User: How can a binder grip a surface of strands and loops where greasy side chains lie among polar and charged ones that are costly to take out of water? The target is MliC, the membrane-bound inhibitor of c-type lysozyme from Pseudochrobactrum asaccharolyticum.

Target sequence: MKIIAGTALTTLAVLFSGATAFAAPTYLSCEFSGSQVFNFALDESKGTFGVYVPASGSERSAEGTFADGKASLNEGSVAWEIDLAKNTIIRDKRMVGEKDNGTCKSITAAESGFEE

Starting nanobody: QVQLVESGGGVVQTGDSLMLSCTVSGHISGILAAGWFRQTPRKQREFVAAIKTKTGKEIYGNSVKGRFTVSRDNAKNMVYLRMNSLKPEDTAVYFCAVLYNDDRDSDGDDFYTYWGQGTQVTVSS

Structure prediction before any mutation:
Amino acid sequence: MKIIAGTALTTLAVLFSGATAFAAPTYLSCEFSGSQVFNFALDESKGTFGVYVPASGSERSAEGTFADGKASLNEGSVAWEIDLAKNTIIRDKRMVGEKDNGTCKSITAAESGFEE
Amino acid sequence: QVQLVESGGGVVQTGDSLMLSCTVSGHISGILAAGWFRQTPRKQREFVAAIKTKTGKEIYGNSVKGRFTVSRDNAKNMVYLRMNSLKPEDTAVYFCAVLYNDDRDSDGDDFYTYWGQGTQVTVSS
């Protein structure tokens, strides 16, 4: 596809691989105290919320909730809430009544450990 | 490593009580908490109640607080859920669950949940 010469377009202004933020999955790496890391794949268009654990290679995905700039998943024993504007995460460890907080950064799909 | 077997499910009427039981066997030294979750056809698996292994502290989901009681019998490795004042919205498959940290895995990065097969509770109006 061609970018239209002259700056008026629509086009697509521009259509580029990975540029369509509304449709593309978001991949995050989030770190908690003690250097514990979890990676996430967030696909609002499909409503999916993926969790990957780099330390073990474990991967899972389920239907999440996307609202008010936040992505959430209740996995039962653990519930996740990610604030996409602040790049922060809460992990709610339900069976022991404890919550902790982490910080997140954007990563690529290749860095995330999720299968494509 | 851990096996969980539920029993006690069934069909009851609104306002009834019911008690679920869960037998826990296998390598139990890594269990940090034991408890109950439930799942309805239209929702993700919901936390119901748990009891912490070391302290005996009971933790309840908001929808069941005041109506349900979790308990355990350490000598029999059993976990119980007593459900009082049952409502149609309590209809679900109830799963026994344990939160586990394998004491042979020293990195401490993962907590794993073992699940039972589930037992159906149906509350008729």

Advisor: It has to match that shape and give any buried polar groups new partners. All structures and binding effects here come from computation, and none is an experimental result. Numbering runs sequentially along each chain, with no antibody scheme.

User: What happens with alanine 33 to tyrosine in CDR1, the nanobody's first binding loop?

Advisor: Computed binding goes down. Neither the starting design nor this mutant has a reliable placement on the target, so the drop cannot be traced to a contact.

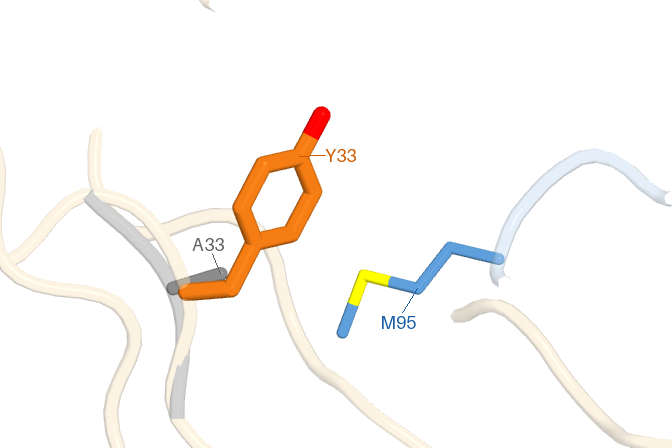
Alanine 33 to tyrosine near target Met95, with the old binder overlaid on the new pose, the old side chain gray, the new one orange and target residues blue. Each close-up shows one of several predicted models, with close polar atoms joined by dashes; some don't hold up in repeat predictions, and the text doesn't count them.

User: And lysine 52 to leucine in CDR2, with leucine 99 to isoleucine in CDR3?

Advisor: The pair lowers computed binding. One swap removes a positive charge and the other moves a branch toward the backbone, but the pose remains too uncertain to say which matters.

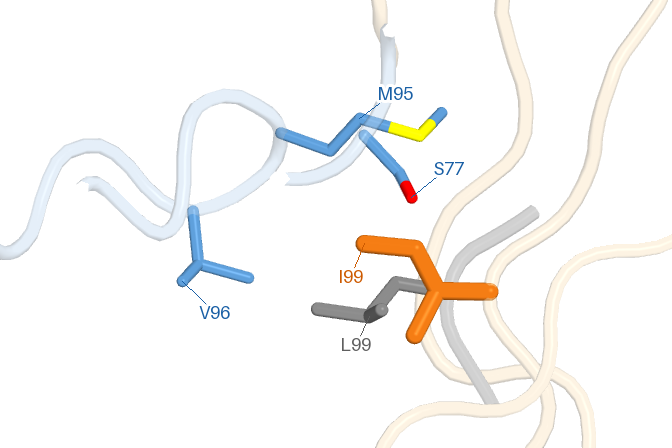
Leucine 99 to isoleucine, with target Ser77, Met95 and Val96.

User: What about alanine 34 to leucine and glycine 35 to serine in CDR1?

Advisor: Against the start, computed binding goes down. Both swaps add bulk and might crowd the nanobody's own fold, though no dependable pose supports that guess.

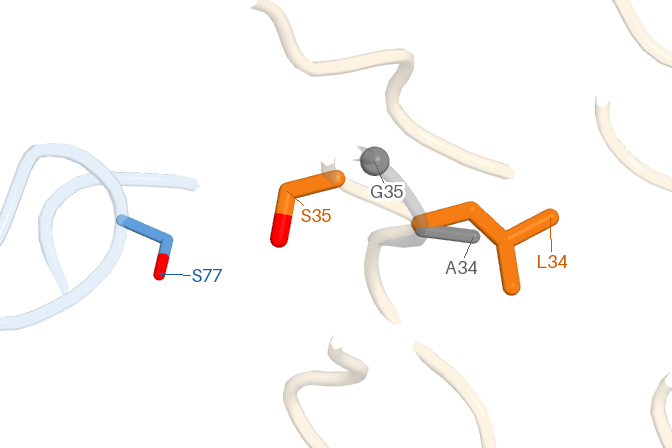
Alanine 34 to leucine and glycine 35 to serine near target Ser77, with the old binder overlaid on the new pose.

User: How does isoleucine 59 to threonine in CDR2 fare?

Advisor: It takes computed binding down. Threonine is smaller and more polar, so useful hydrophobic surface may be lost, but the docking is unresolved.

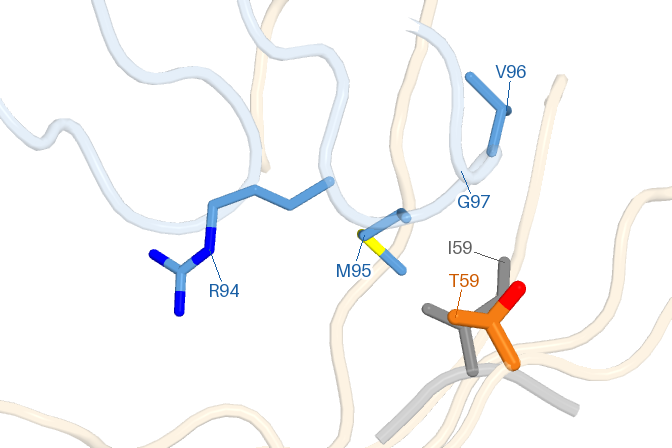
Isoleucine 59 to threonine, with target Arg94, Met95, Val96 and Gly97.

User: And alanine 33 to leucine with glycine 35 to leucine?

Advisor: Computed binding falls, again without a trustworthy pose. Every mutant that enlarges this stretch of CDR1 has fared worse, which hints at limited room. The start remains the best design so far.

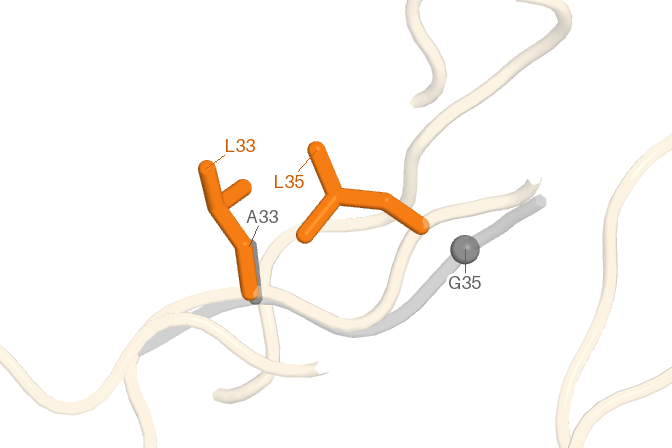
Alanine 33 to leucine and glycine 35 to leucine, with the old binder overlaid on the new pose.

User: What comes of aspartate 107 to serine and aspartate 109 to glycine in CDR3?

Advisor: Computed binding goes up, and both swaps carry forward. A credible pose now appears, with Ser107 grazing target Gly34 and Gln36, and Gly109 brushing target Gln36, Phe38 and Arg91. Such light contacts suggest that the gain comes from shedding negative charge or letting the loop bend differently.

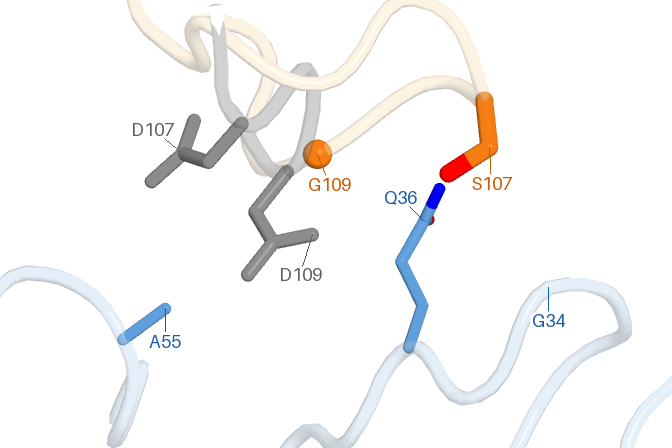
Aspartate 107 to serine and aspartate 109 to glycine, with target Gly34, Gln36 and Ala55.

User: On that design, what does threonine 113 to serine in CDR3 do?

Advisor: It sends computed binding sharply up, making this the best design so far. Both side chains hydrogen-bond to target Ser77, and serine simply lacks a methyl group. The contacts do not explain so large a gain.

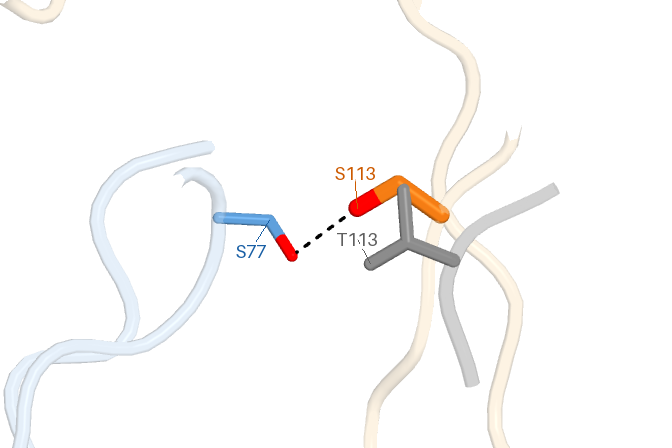
Threonine 113 to serine beside target Ser77.

User: And tyrosine 100 to lysine in the same loop?

Advisor: Computed binding goes far down. Neither residue keeps a contact with the target, but the backbone of binder Gly108 loses its hydrogen bond to target Gln36. The aromatic ring may support CDR3's shape in a way that a flexible, charged lysine cannot.

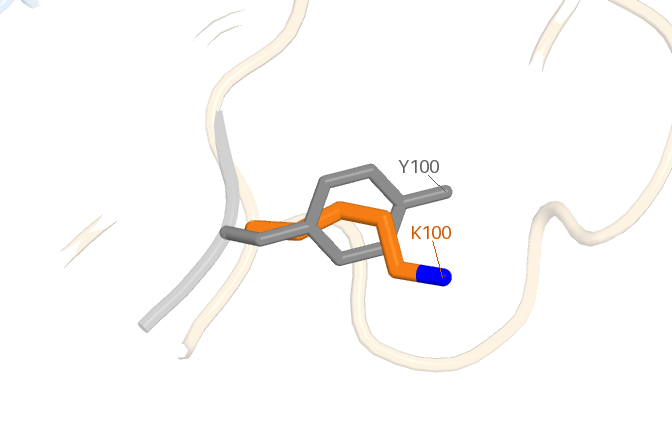
Tyrosine 100 to lysine, with no target residue near enough to draw.

User: What about lysine 54 to serine and threonine 55 to aspartate in CDR2, plus asparagine 101 to proline in CDR3?

Advisor: Together they raise computed binding, and all three are kept. None of these positions steadily touches the target, before or after. Elsewhere, binder Arg104 settles against target Ser56, and binder Ser107 against target Gln36. Binder Phe37 and Phe111 lose their packing with target Ser77 and Val78, respectively. The binder's Gly108 hydrogen bond goes too, so it seems dispensable. Proline may stiffen CDR3 usefully, but its effect cannot be separated from the charge changes.

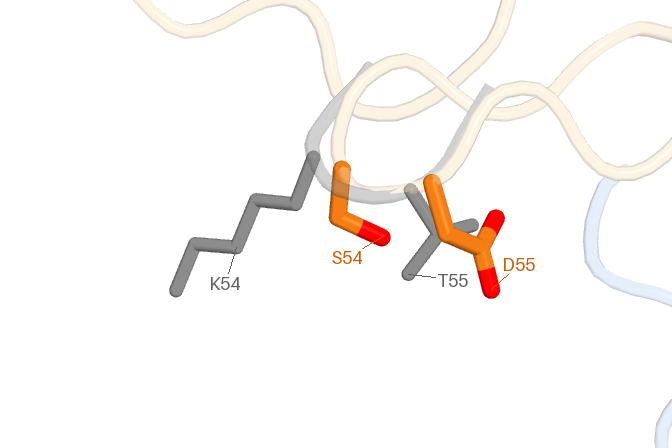
Lysine 54 to serine and threonine 55 to aspartate, with no target residue close enough to show.

User: How about alanine 50 to valine in CDR2, with arginine 104 to lysine and aspartate 110 to asparagine in CDR3?

Advisor: Computed binding drops steeply, and the pose becomes unreliable. In the best design so far, Ala50 rests on target Met95 and Arg104 on target Ser56, while Asp110 lies against target Phe38 and Val53 and forms a salt bridge with target Arg60. Neutral asparagine cannot keep that charge pairing, and valine may crowd the methionine, but any of the swaps could contribute.

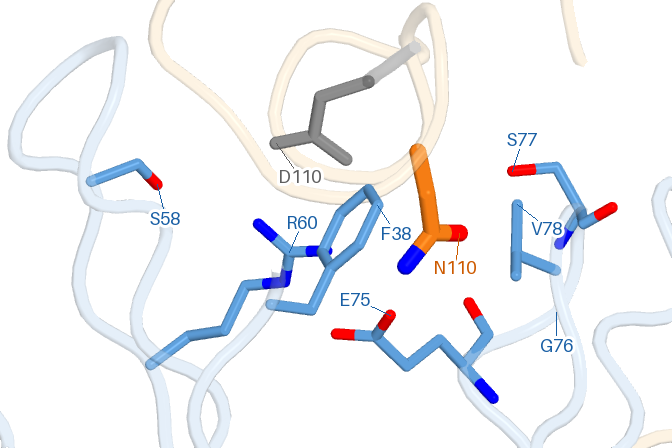
Aspartate 110 to asparagine, with the mutant overlaid on the earlier pose near target residues including Phe38, Ser58 and Arg60.

User: What follows from tyrosine 112 to isoleucine and serine 113 to threonine in CDR3?

Advisor: Up goes computed binding, and this becomes the best design so far. Position 112 has no lasting target contact with either side chain. Ser113 by now only skims target Ser77, whereas Thr113 hydrogen-bonds to it. Binder Phe37 also regains target Ser77, and binder Phe111 regains target Val78. Since serine wins the earlier comparison, the preference at 113 may depend on its surroundings, or Ile112 may supply the gain.

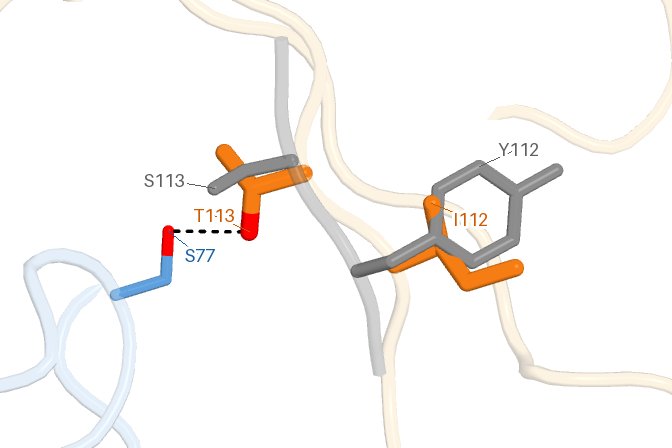
Tyrosine 112 to isoleucine and serine 113 to threonine, with target Ser77.

User: And serine 107 to aspartate with glycine 108 to phenylalanine?

Advisor: Computed binding goes down a long way. Beforehand, Ser107 lightly touches target Ser35, Gln36 and Ala55, and Gly108 just reaches that glutamine. In the mutant, Asp107 hydrogen-bonds to target Ser58 and has a backbone hydrogen bond with target Arg60, while Phe108 presses against target Glu75 and Val78. Binder Arg104 loses target Ser56. The changed partners suggest a repositioned loop whose new contacts do not repay the cost of moving.

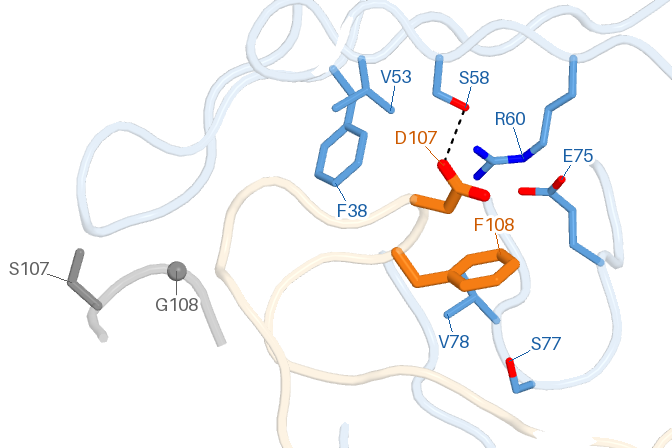
Serine 107 to aspartate and glycine 108 to phenylalanine near target Ser58, Arg60, Glu75 and Val78, with the old binder overlaid on the new pose.

User: What about serine 107 to histidine and aspartate 110 to serine?

Advisor: The result is a large fall in computed binding. His107 hydrogen-bonds to the backbone of target Gly34 and leans on target Gln36, which also gains a hydrogen bond from binder Asp105. But Ser110 merely grazes target Gln36 and Phe38, giving up aspartate's packing and its salt bridge to target Arg60. Both mutants lacking Asp110 fare badly, which points to that charge pair, although neither isolates it.

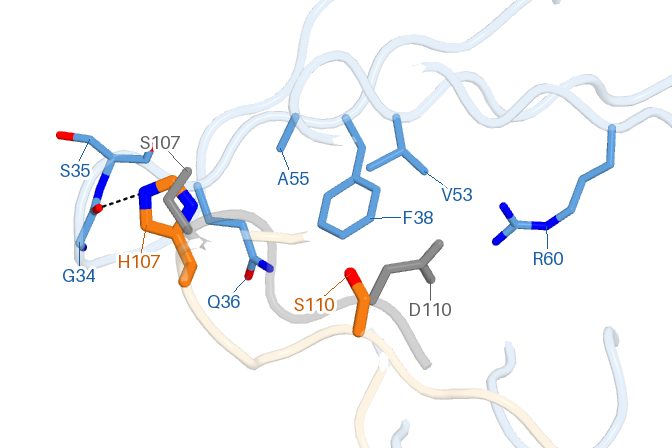
Serine 107 to histidine and aspartate 110 to serine, with target residues including Gly34, Gln36, Phe38 and Arg60.

User: What does alanine 50 to proline do by itself?

Advisor: It brings computed binding down. Pro50 still sits against target Met95, but binder Phe37, Phe47 and Ile59 lose their packing with target Ser77, Met95 and Gly97, respectively. Proline restricts the backbone and lacks an amide hydrogen, so it probably distorts the surrounding binding face.

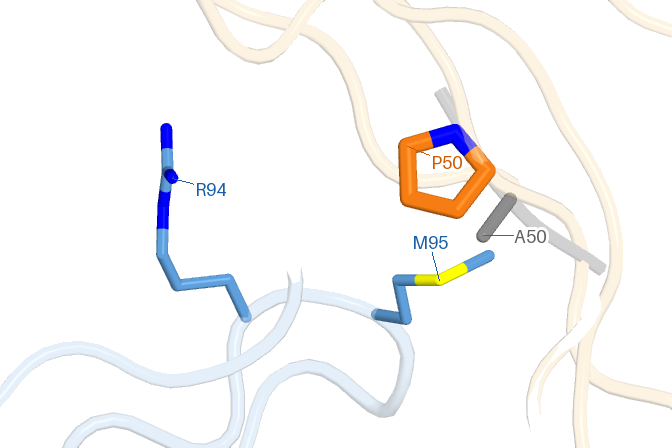
Alanine 50 to proline, with target Arg94 and Met95.

User: And alanine 33 to valine in CDR1, with valine 98 to isoleucine in CDR3?

Advisor: Computed binding goes sharply down. Val33 keeps alanine's contact with target Met95, while Ile98 loses valine's faint touch on it. Binder Arg45 gains a backbone hydrogen bond with target Arg94, but binder Lys52 loses its salt bridge to target Glu98, and binder Phe111 leaves target Val78. The modest extra bulk plausibly shifts a close fit.

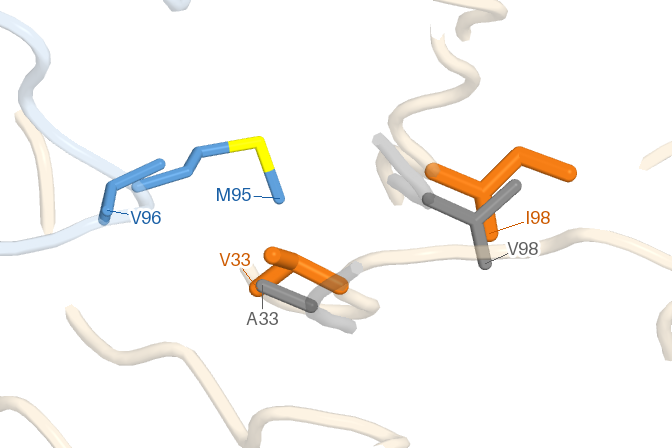
Alanine 33 to valine and valine 98 to isoleucine, with target Met95 and Val96.

User: How do serine 107 to tyrosine, glycine 109 to glutamine and threonine 113 to alanine fare?

Advisor: They pull computed binding far down. Gln109 lies more firmly against target Gln36 than glycine does, but Tyr107 loses serine's light contacts, and Ala113 has no hydroxyl to bond with target Ser77. Binder Arg104 and Phe111 also lose target Ser56 and Val78, respectively. Both the missing bond and a bulkier loop could be responsible.

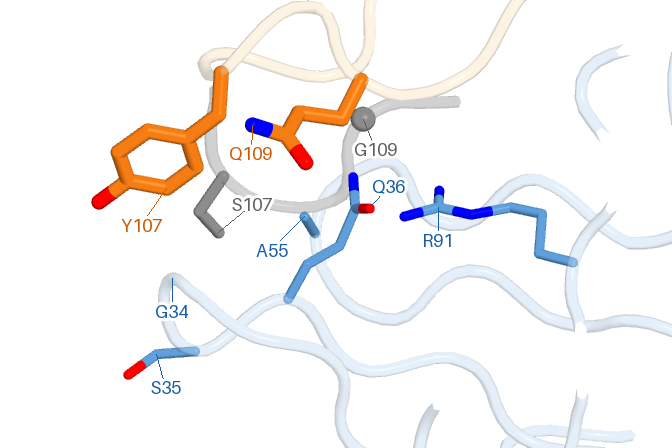
Serine 107 to tyrosine and glycine 109 to glutamine, with target Gly34, Ser35, Gln36, Ala55 and Arg91.

User: What about isoleucine 59 to tryptophan and threonine 113 to tyrosine?

Advisor: Computed binding goes down heavily, and the nanobody can no longer be placed with confidence. Before the swaps, Ile59 fits against target Val96 and Gly97, and Thr113 hydrogen-bonds to target Ser77. One or both sites may lack room for a large ring.

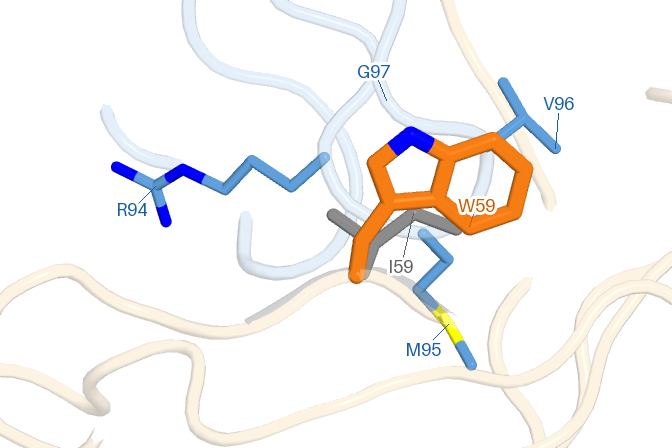
Isoleucine 59 to tryptophan, with the mutant overlaid on the earlier pose near target Arg94, Met95, Val96 and Gly97.

User: Which design is best overall?

Advisor: The predictions favor this sequence: QVQLVESGGGVVQTGDSLMLSCTVSGHISGILAAGWFRQTPRKQREFVAAIKTSDGKEIYGNSVKGRFTVSRDNAKNMVYLRMNSLKPEDTAVYFCAVLYPDDRDSSGGDFITYWGQGTQVTVSS

It carries lysine 54 to serine, threonine 55 to aspartate, asparagine 101 to proline, aspartate 107 to serine, aspartate 109 to glycine and tyrosine 112 to isoleucine, with position 113 back at threonine. Its computed binding is far above the start's, and its interface is confidently predicted.

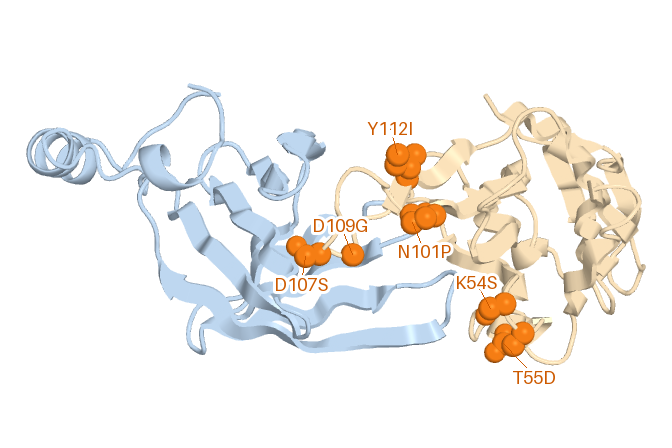
The whole final complex, with the target pale blue, the binder pale orange and side chains that differ from the start as orange spheres.

User: So what does this target want from a binder?

Advisor: The predictions favor a snug hydrophobic pocket for target Met95, lined by binder Ala33, Ala50, Ala97 and Leu99 and the framework's Phe37 and Phe47. Nearby, binder Ile59 covers target Val96 and Gly97, binder Phe111 meets target Val78 and Lys93, and binder Arg104 rests on target Ser56.

Around that packing, they favor a positive binder Lys52 for target Glu98, a negative binder Asp110 for target Arg60, and a small hydroxyl side chain at binder position 113 for target Ser77. Binder Arg45 adds a backbone hydrogen bond with target Asn74.

The retained swaps make little direct contact and probably help through loop shape or charge. In the binder, the predictions favor keeping Tyr100 and leaving positions 107 to 109 small and uncharged. They disfavor proline at 50, threonine at 59 and, mostly on the evidence of combined swaps, extra bulk at 33 to 35, large rings at 59 or 113, and loss of the charge at 110.